Reshaping a minibinder for a DNA repair methyltransferase

An isoleucine sits at the center of three in a row, flanked by prolines, on a loop of the methylated-DNA--[protein]-cysteine S-methyltransferase from a Patescibacteria bacterium. This protein is our target, and a 63-residue minibinder meets that greasy loop and its surroundings with its first and third helices.

Target sequence: MNRFQYRVLKLTSEIPKGSITTYKILAEKLGTKAYKAVGSALKNNPTPIIIPCHRVVKSNGELGGFSSKVYRKEDLLREEGIEIKNNKIINFKERVYRF

Starting binder: SEEAIVKFMIKQFEKLLNEGPKSPKVKKIKKKFEKEKKKKRSPEEFRKVLRKLFIKFLKLKEK

Folding the sequences together gives this model.
């Protein structure tokens, strides 16, 4: 595992249950504009539920991708009390976690 | 369900612990993981414990 992926996963682990963040916010916290590289690091996460990469979504409130074949991203988010309609987070601004 | 999620997390971490080299530091993490699996607590508390152990494991792999 490289240092960039480790840093992405470590920050992702800080997102609390019931909150979400965005690929842009993660990248900004890491001091980079490499949003696609952050997305790739999360997509290649070997342990998606231990590291809650399902809590990272797009800046427009859409869910984006998810690395698990066992669980759907929307199901995990709904279990945490997050409402989703038409692939978008309901009350997105209120759910955003900033490090 | 929260129990199913915890079972999935356990399986993921067991797989990673068993696939890698058996260094003394990894063995210590594995012993702690086995001890924590036996304690009764809420699924949320157990997830937090697992995440802390997993972050320690990832740090060993980063070096």
């Amino acid at each position: 595992m490289n240092r960039f992926q480790y840093r992405v996963l470590k920050l992702t682990s800080e997102i609390p249950k019931g909150s979400i963040t965005t690929y842009k916010i993660l990248a900004e916290k890491l001091g980079t504009k490499a949003y696609k590289a952050v997305g790739s690091a999360l997509k290649n996460n070997p342990t998606p539920i231990i590291i809650p990469c399902h809590r990272v979504v797009k800046s427009n409130g859409e869910l984006g991708g998810f690395s698990s074949k066992v669980y759907r991203k929307e199901d995990l988010l709904r279990e945490e009390g997050i409402e989703i309609k038409n692939n978008k987070i309901i009350n997105f601004k209120e759910r955003v976690y900033r490090f | 369900s929260e129990e199913a999620i915890v079972k999935f997390m356990i399986k993921q971490f067991e797989k990673l612990l068993n696939e890698g080299p058996k260094s003394p530091k990894v063995k210590k993490i594995k012993k702690k993981f086995e001890k924590e699996k036996k304690k009764k607590r809420s699924p949320e508390e157990f997830r937090k414990v697992l995440r802390k152990l997993f972050i320690k494991f990832l740090k060993l792999k980063e070096k």

Every structure and binding effect here is computed, so each is a plausible guess and not a measurement. Each round makes one substitution in the baseline, the best binder so far.

What happens to affinity for the target when R51D is introduced into the binder?

Result: Predicted affinity falls. In helix 3, R51 hydrogen-bonds to the backbone of target I49 and I50 and rests against P52. Aspartate removes a like-charge pairing with target R55, but it is short and cannot donate those bonds, which may matter more. The variant has no reliable pose, and R51 stays.

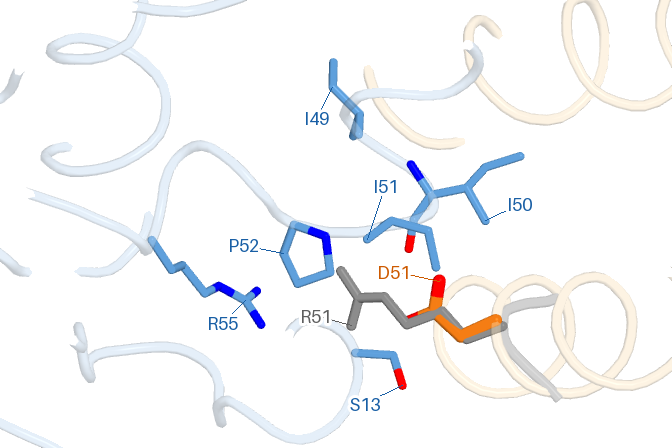
R51D laid onto the earlier pose, with the old side chain gray, the new one orange, and target S13, I49, I50, I51, P52 and R55 blue. Throughout, dashed lines are the polar contacts of just the one model drawn; the discussion ignores those that don't recur across predictions.

With K61R, does the binder become less sticky toward the target?

Result: No, it is predicted to be about equally sticky. K61, late in helix 3, only grazes target M1, and arginine keeps its charge. The variant's placement is uncertain, and the baseline stands.

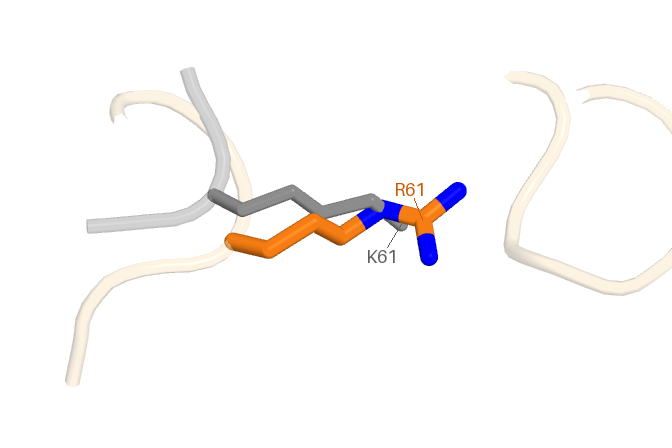
K61R, with no target residue near enough to draw.

What's the binding verdict on I55L?

Result: Favorable, with much stronger predicted binding. I55 in helix 3 lies against target K10, S13 and I51, whereas leucine here keeps just K10. Elsewhere, binder F8 gains target P48 and binder Q12 bonds to the backbone of target P46, while binder E2 loses its salt bridge to target K17. Leucine branches farther from the backbone and suits helices, so it may let the binder settle differently. I55L joins the baseline.

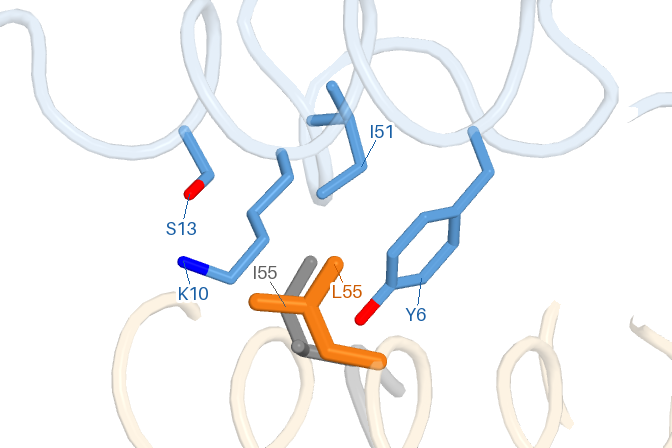
I55L beside target Y6, K10, S13 and I51.

How would you rate F54M as a modification to binding?

Result: Beneficial, by prediction. The ring of F54 in helix 3 touches target L9, P46, T47 and I51; methionine sits against T47, I50 and I51. Binder R51 gains a bond to the backbone of target I50 and the E2 salt bridge returns, though the new F8 and Q12 contacts go. A flexible hydrophobic chain may follow the isoleucine loop better than a rigid ring. F54M is carried forward.

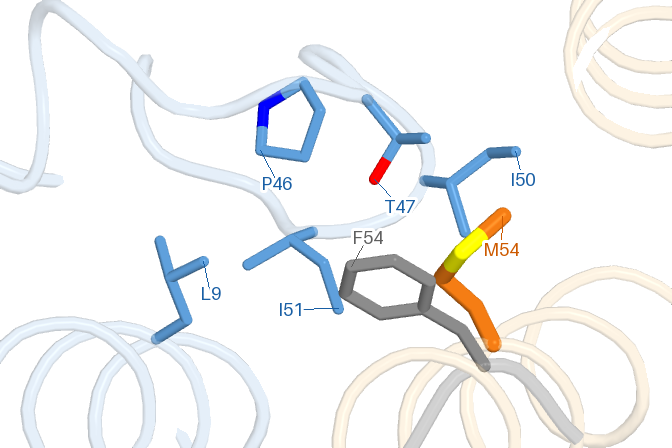
F54M among target L9, P46, T47, I50 and I51.

Where does E44Q belong: stronger binder, weaker binder, or no change?

Result: No real change is predicted. E44 in helix 3 merely brushes target K17, and glutamine finds no lasting partner, so this charge seems to contribute little. The baseline keeps E44.

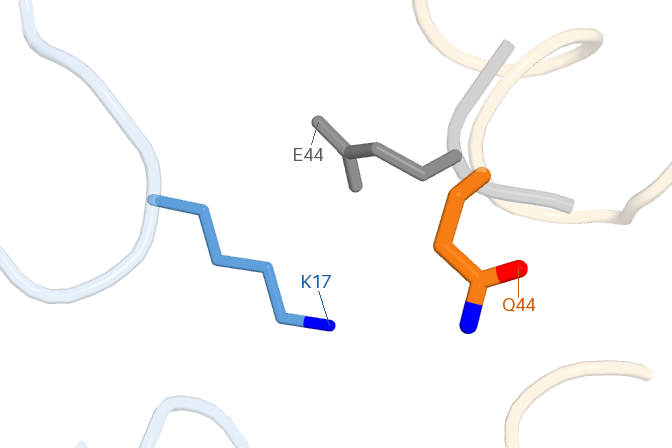
E44Q near target K17.

Does L58M reduce how well the binder holds onto the target?

Result: Yes, the modelled hold is greatly reduced. L58 in helix 3 nestles against target M1 and Y6, and methionine adds L9 and P46. However, the binder loses the E2 salt bridge, the L16 contact with target T47 and the R51 bond to target I50. Other contacts appear, but the longer chain may shift the binder into a poorer fit. L58 stays.

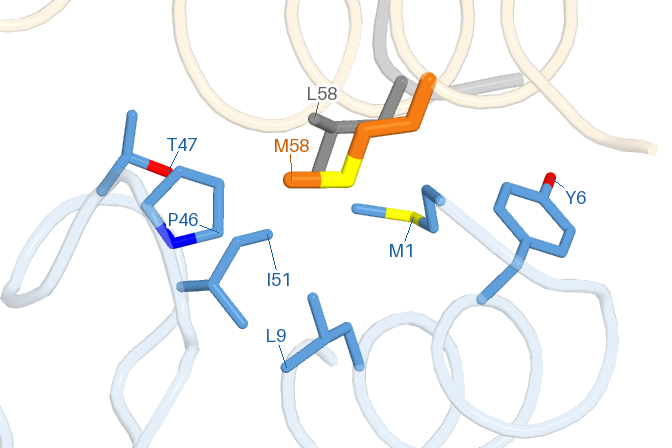
L58M with target M1, Y6, L9, P46, T47 and I51.

How does affinity respond when F8L is introduced?

Result: Predicted affinity falls sharply. From helix 1, F8 spans target I49, V70 and Y71. Leucine no longer reaches V70, and binder L16 parts from target T47. The smaller side chain probably covers this hydrophobic patch less well, and F8 is retained.

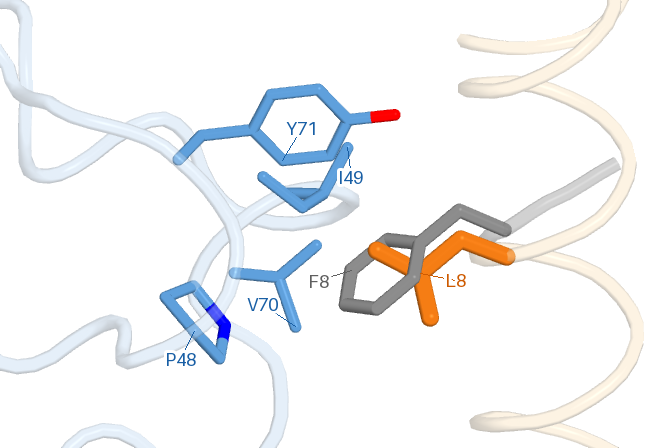
F8L facing target P48, I49, V70 and Y71.

Does M9Y make the binder less sticky?

Result: Yes, far less sticky in the prediction. Both side chains reach from helix 1 to target I49 and I50, but with tyrosine, binder F8 loses I49 and binder M54 loses I50. The bulky ring seems to crowd its neighbors off the loop. M9 remains.

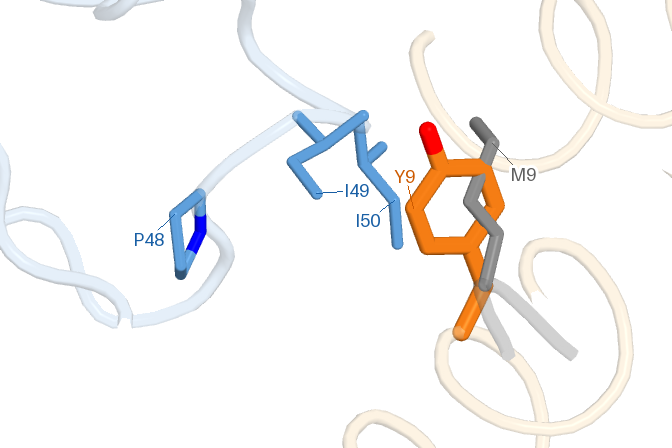
M9Y beside target P48, I49 and I50.

What's the verdict on K61M?

Result: Unfavorable, with much weaker computed binding. In the current baseline, K61 makes a backbone-to-backbone hydrogen bond with target M1. Methionine instead leans on target Y6, while binder L55 loses target K10 and S13. A new hydrophobic contact may pull helix 3 out of position. K61 is kept.

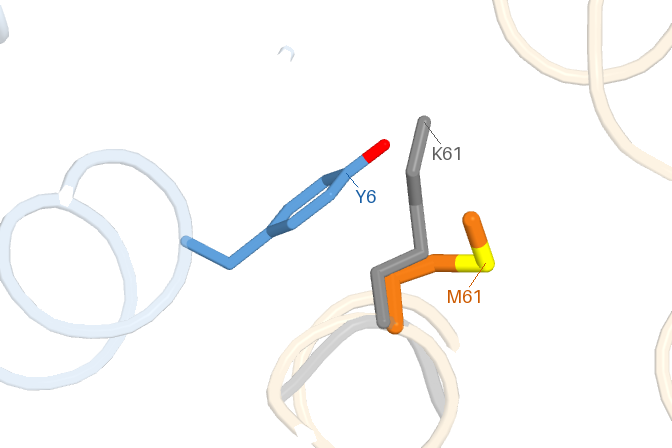
K61M near target Y6, with the old binder laid onto the new pose.

How does R47Q rate as a change to binding?

Result: Beneficial, according to the prediction. R47 in helix 3 holds a positive charge near target K17 and R55, both also positive. Neutral glutamine makes no persistent contact, so relief from repulsion is the likely gain. R47Q enters the baseline.

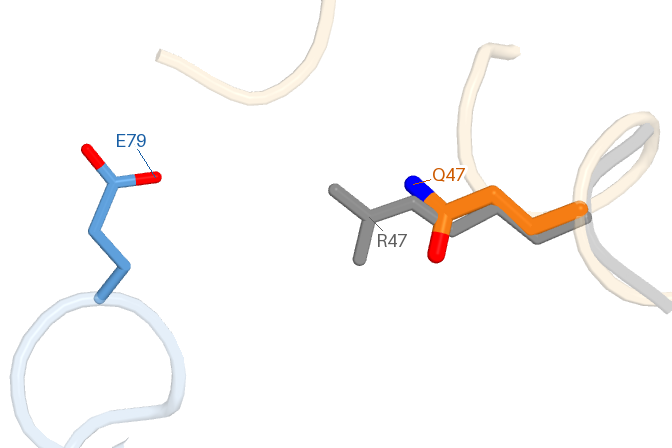
R47Q with target E79.

Which bin takes L55R: stronger, weaker, or unchanged?

Result: A much weaker binder is predicted. L55 now fits against target K10, S13 and I51. The arginine variant cannot be placed with confidence, but a long, positive side chain plausibly suits neither K10's charge nor I51's oily surface. Leucine stays.

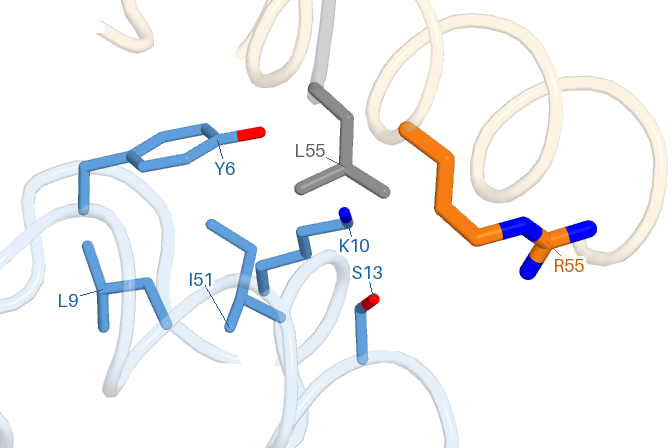
Binder L55R among target Y6, L9, K10, S13 and I51.

Does A4Y loosen the binder's hold?

Result: No, the predicted hold is essentially unaffected. A4 in helix 1 hydrogen-bonds through its backbone to target Y71, whereas tyrosine only skims that residue. The added ring apparently finds little to grip, and it is not adopted.

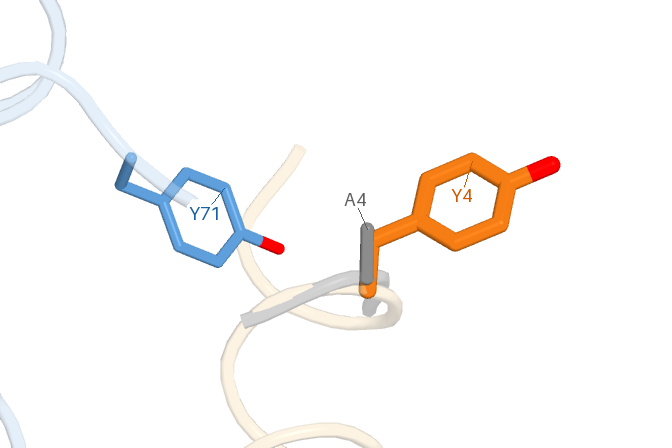
A4Y next to target Y71.

What happens to affinity with K63S?

Result: Computed affinity holds steady. Either residue at the binder's tail makes a backbone-to-backbone hydrogen bond with target M1, which presumably needs no particular side chain. The baseline is unchanged.

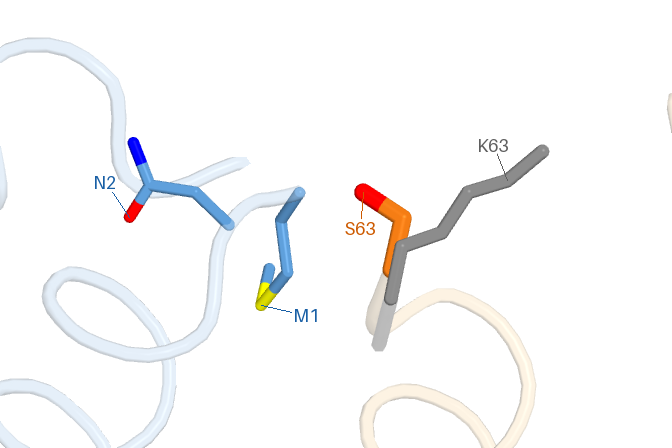
K63S beside target M1 and N2.

Is the I5H variant less sticky toward the target?

Result: No, it is expected to be about as sticky. I5 in helix 1 touches target Y71 and L76. Histidine keeps both, adds I49 and hydrogen-bonds to E79. These extra contacts do not explain the flat outcome, though the cost of taking a polar ring out of water may offset them. I5 stays.

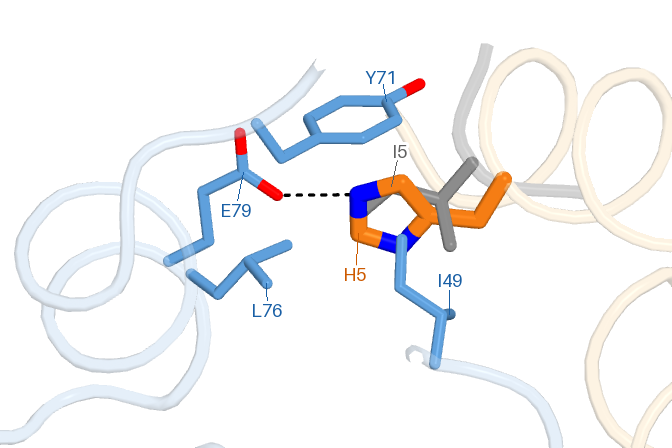
I5H with target I49, Y71, L76 and E79.

What's the binding verdict on L55Y?

Result: Unfavorable, with far weaker predicted binding. Leucine sits against target K10, S13 and I51, while tyrosine yields no trustworthy pose. Alongside isoleucine and arginine, this suggests a spot that is selective about both size and shape. L55 is retained.

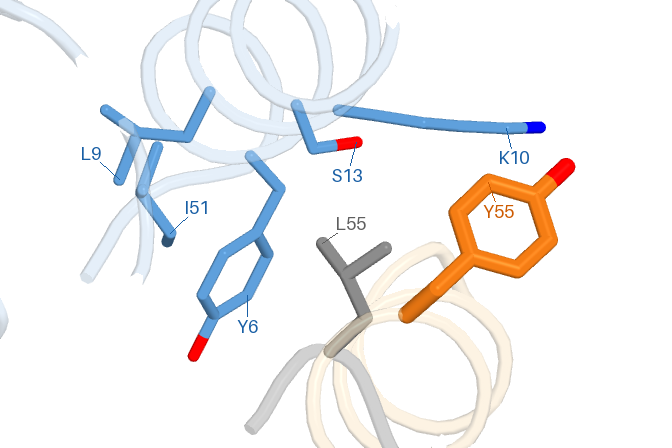
L55Y among target Y6, L9, K10, S13 and I51.

How would you rate E62N?

Result: Harmful to predicted binding. E62, just past helix 3, lies along target R3 and forms a salt bridge with it. Asparagine bonds to the R3 backbone instead, and binder Q12 gains target T47 and I50, but these apparently do not repay the lost charge pair. E62 stays.

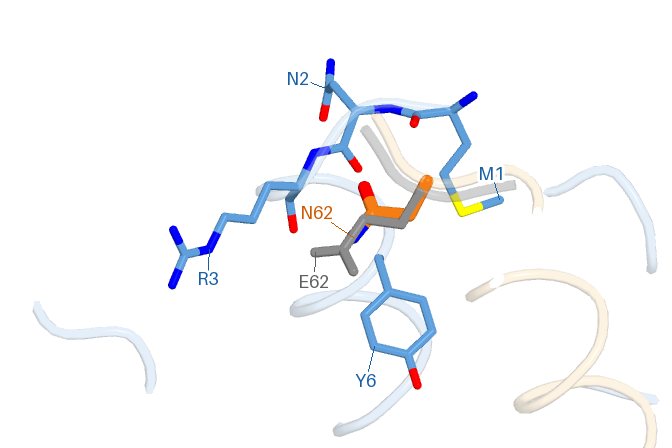
E62N near target M1, N2, R3 and Y6.

The best design overall carries R47Q, F54M and I55L. It is predicted to bind far better than the start, with a confidently modelled interface.

Final binder: SEEAIVKFMIKQFEKLLNEGPKSPKVKKIKKKFEKEKKKKRSPEEFQKVLRKLMLKFLKLKEK

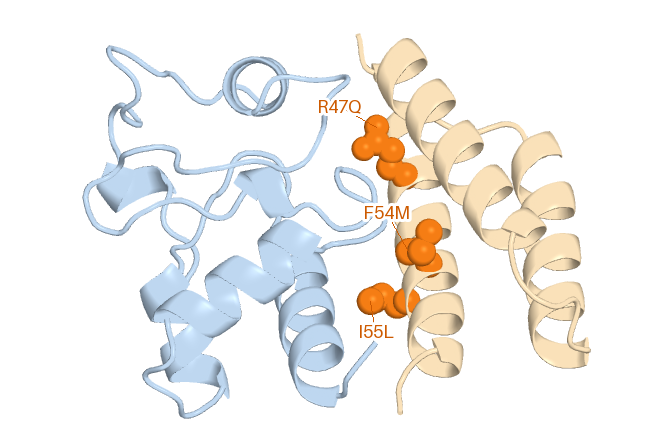
The final complex, with the target pale blue, the binder pale orange, and the side chains changed by R47Q, F54M and I55L as orange spheres.

The predictions favor a binder that surrounds the target's isoleucine loop with well-fitted hydrophobic side chains: phenylalanine at binder position 8, reaching across to target V70 and Y71, and flexible methionines at 9 and 54. Against the target helix bearing Y6, K10 and S13, they favor leucines at binder positions 55 and 58.

Charge preferences are local. On the binder, the predictions favor arginine at 51 to bond with the loop's backbone, glutamate at 62 to pair with target R3, and neutral glutamine over arginine at 47, near target K17 and R55. Binder positions 4, 5, 44 and 63 tolerate the substitutions tried. The changes to avoid are tyrosine at 9, large side chains at 55, a smaller one at 8, aspartate at 51, loss of the charge at 62, and methionine at 58 or 61, where new local contacts come with losses elsewhere.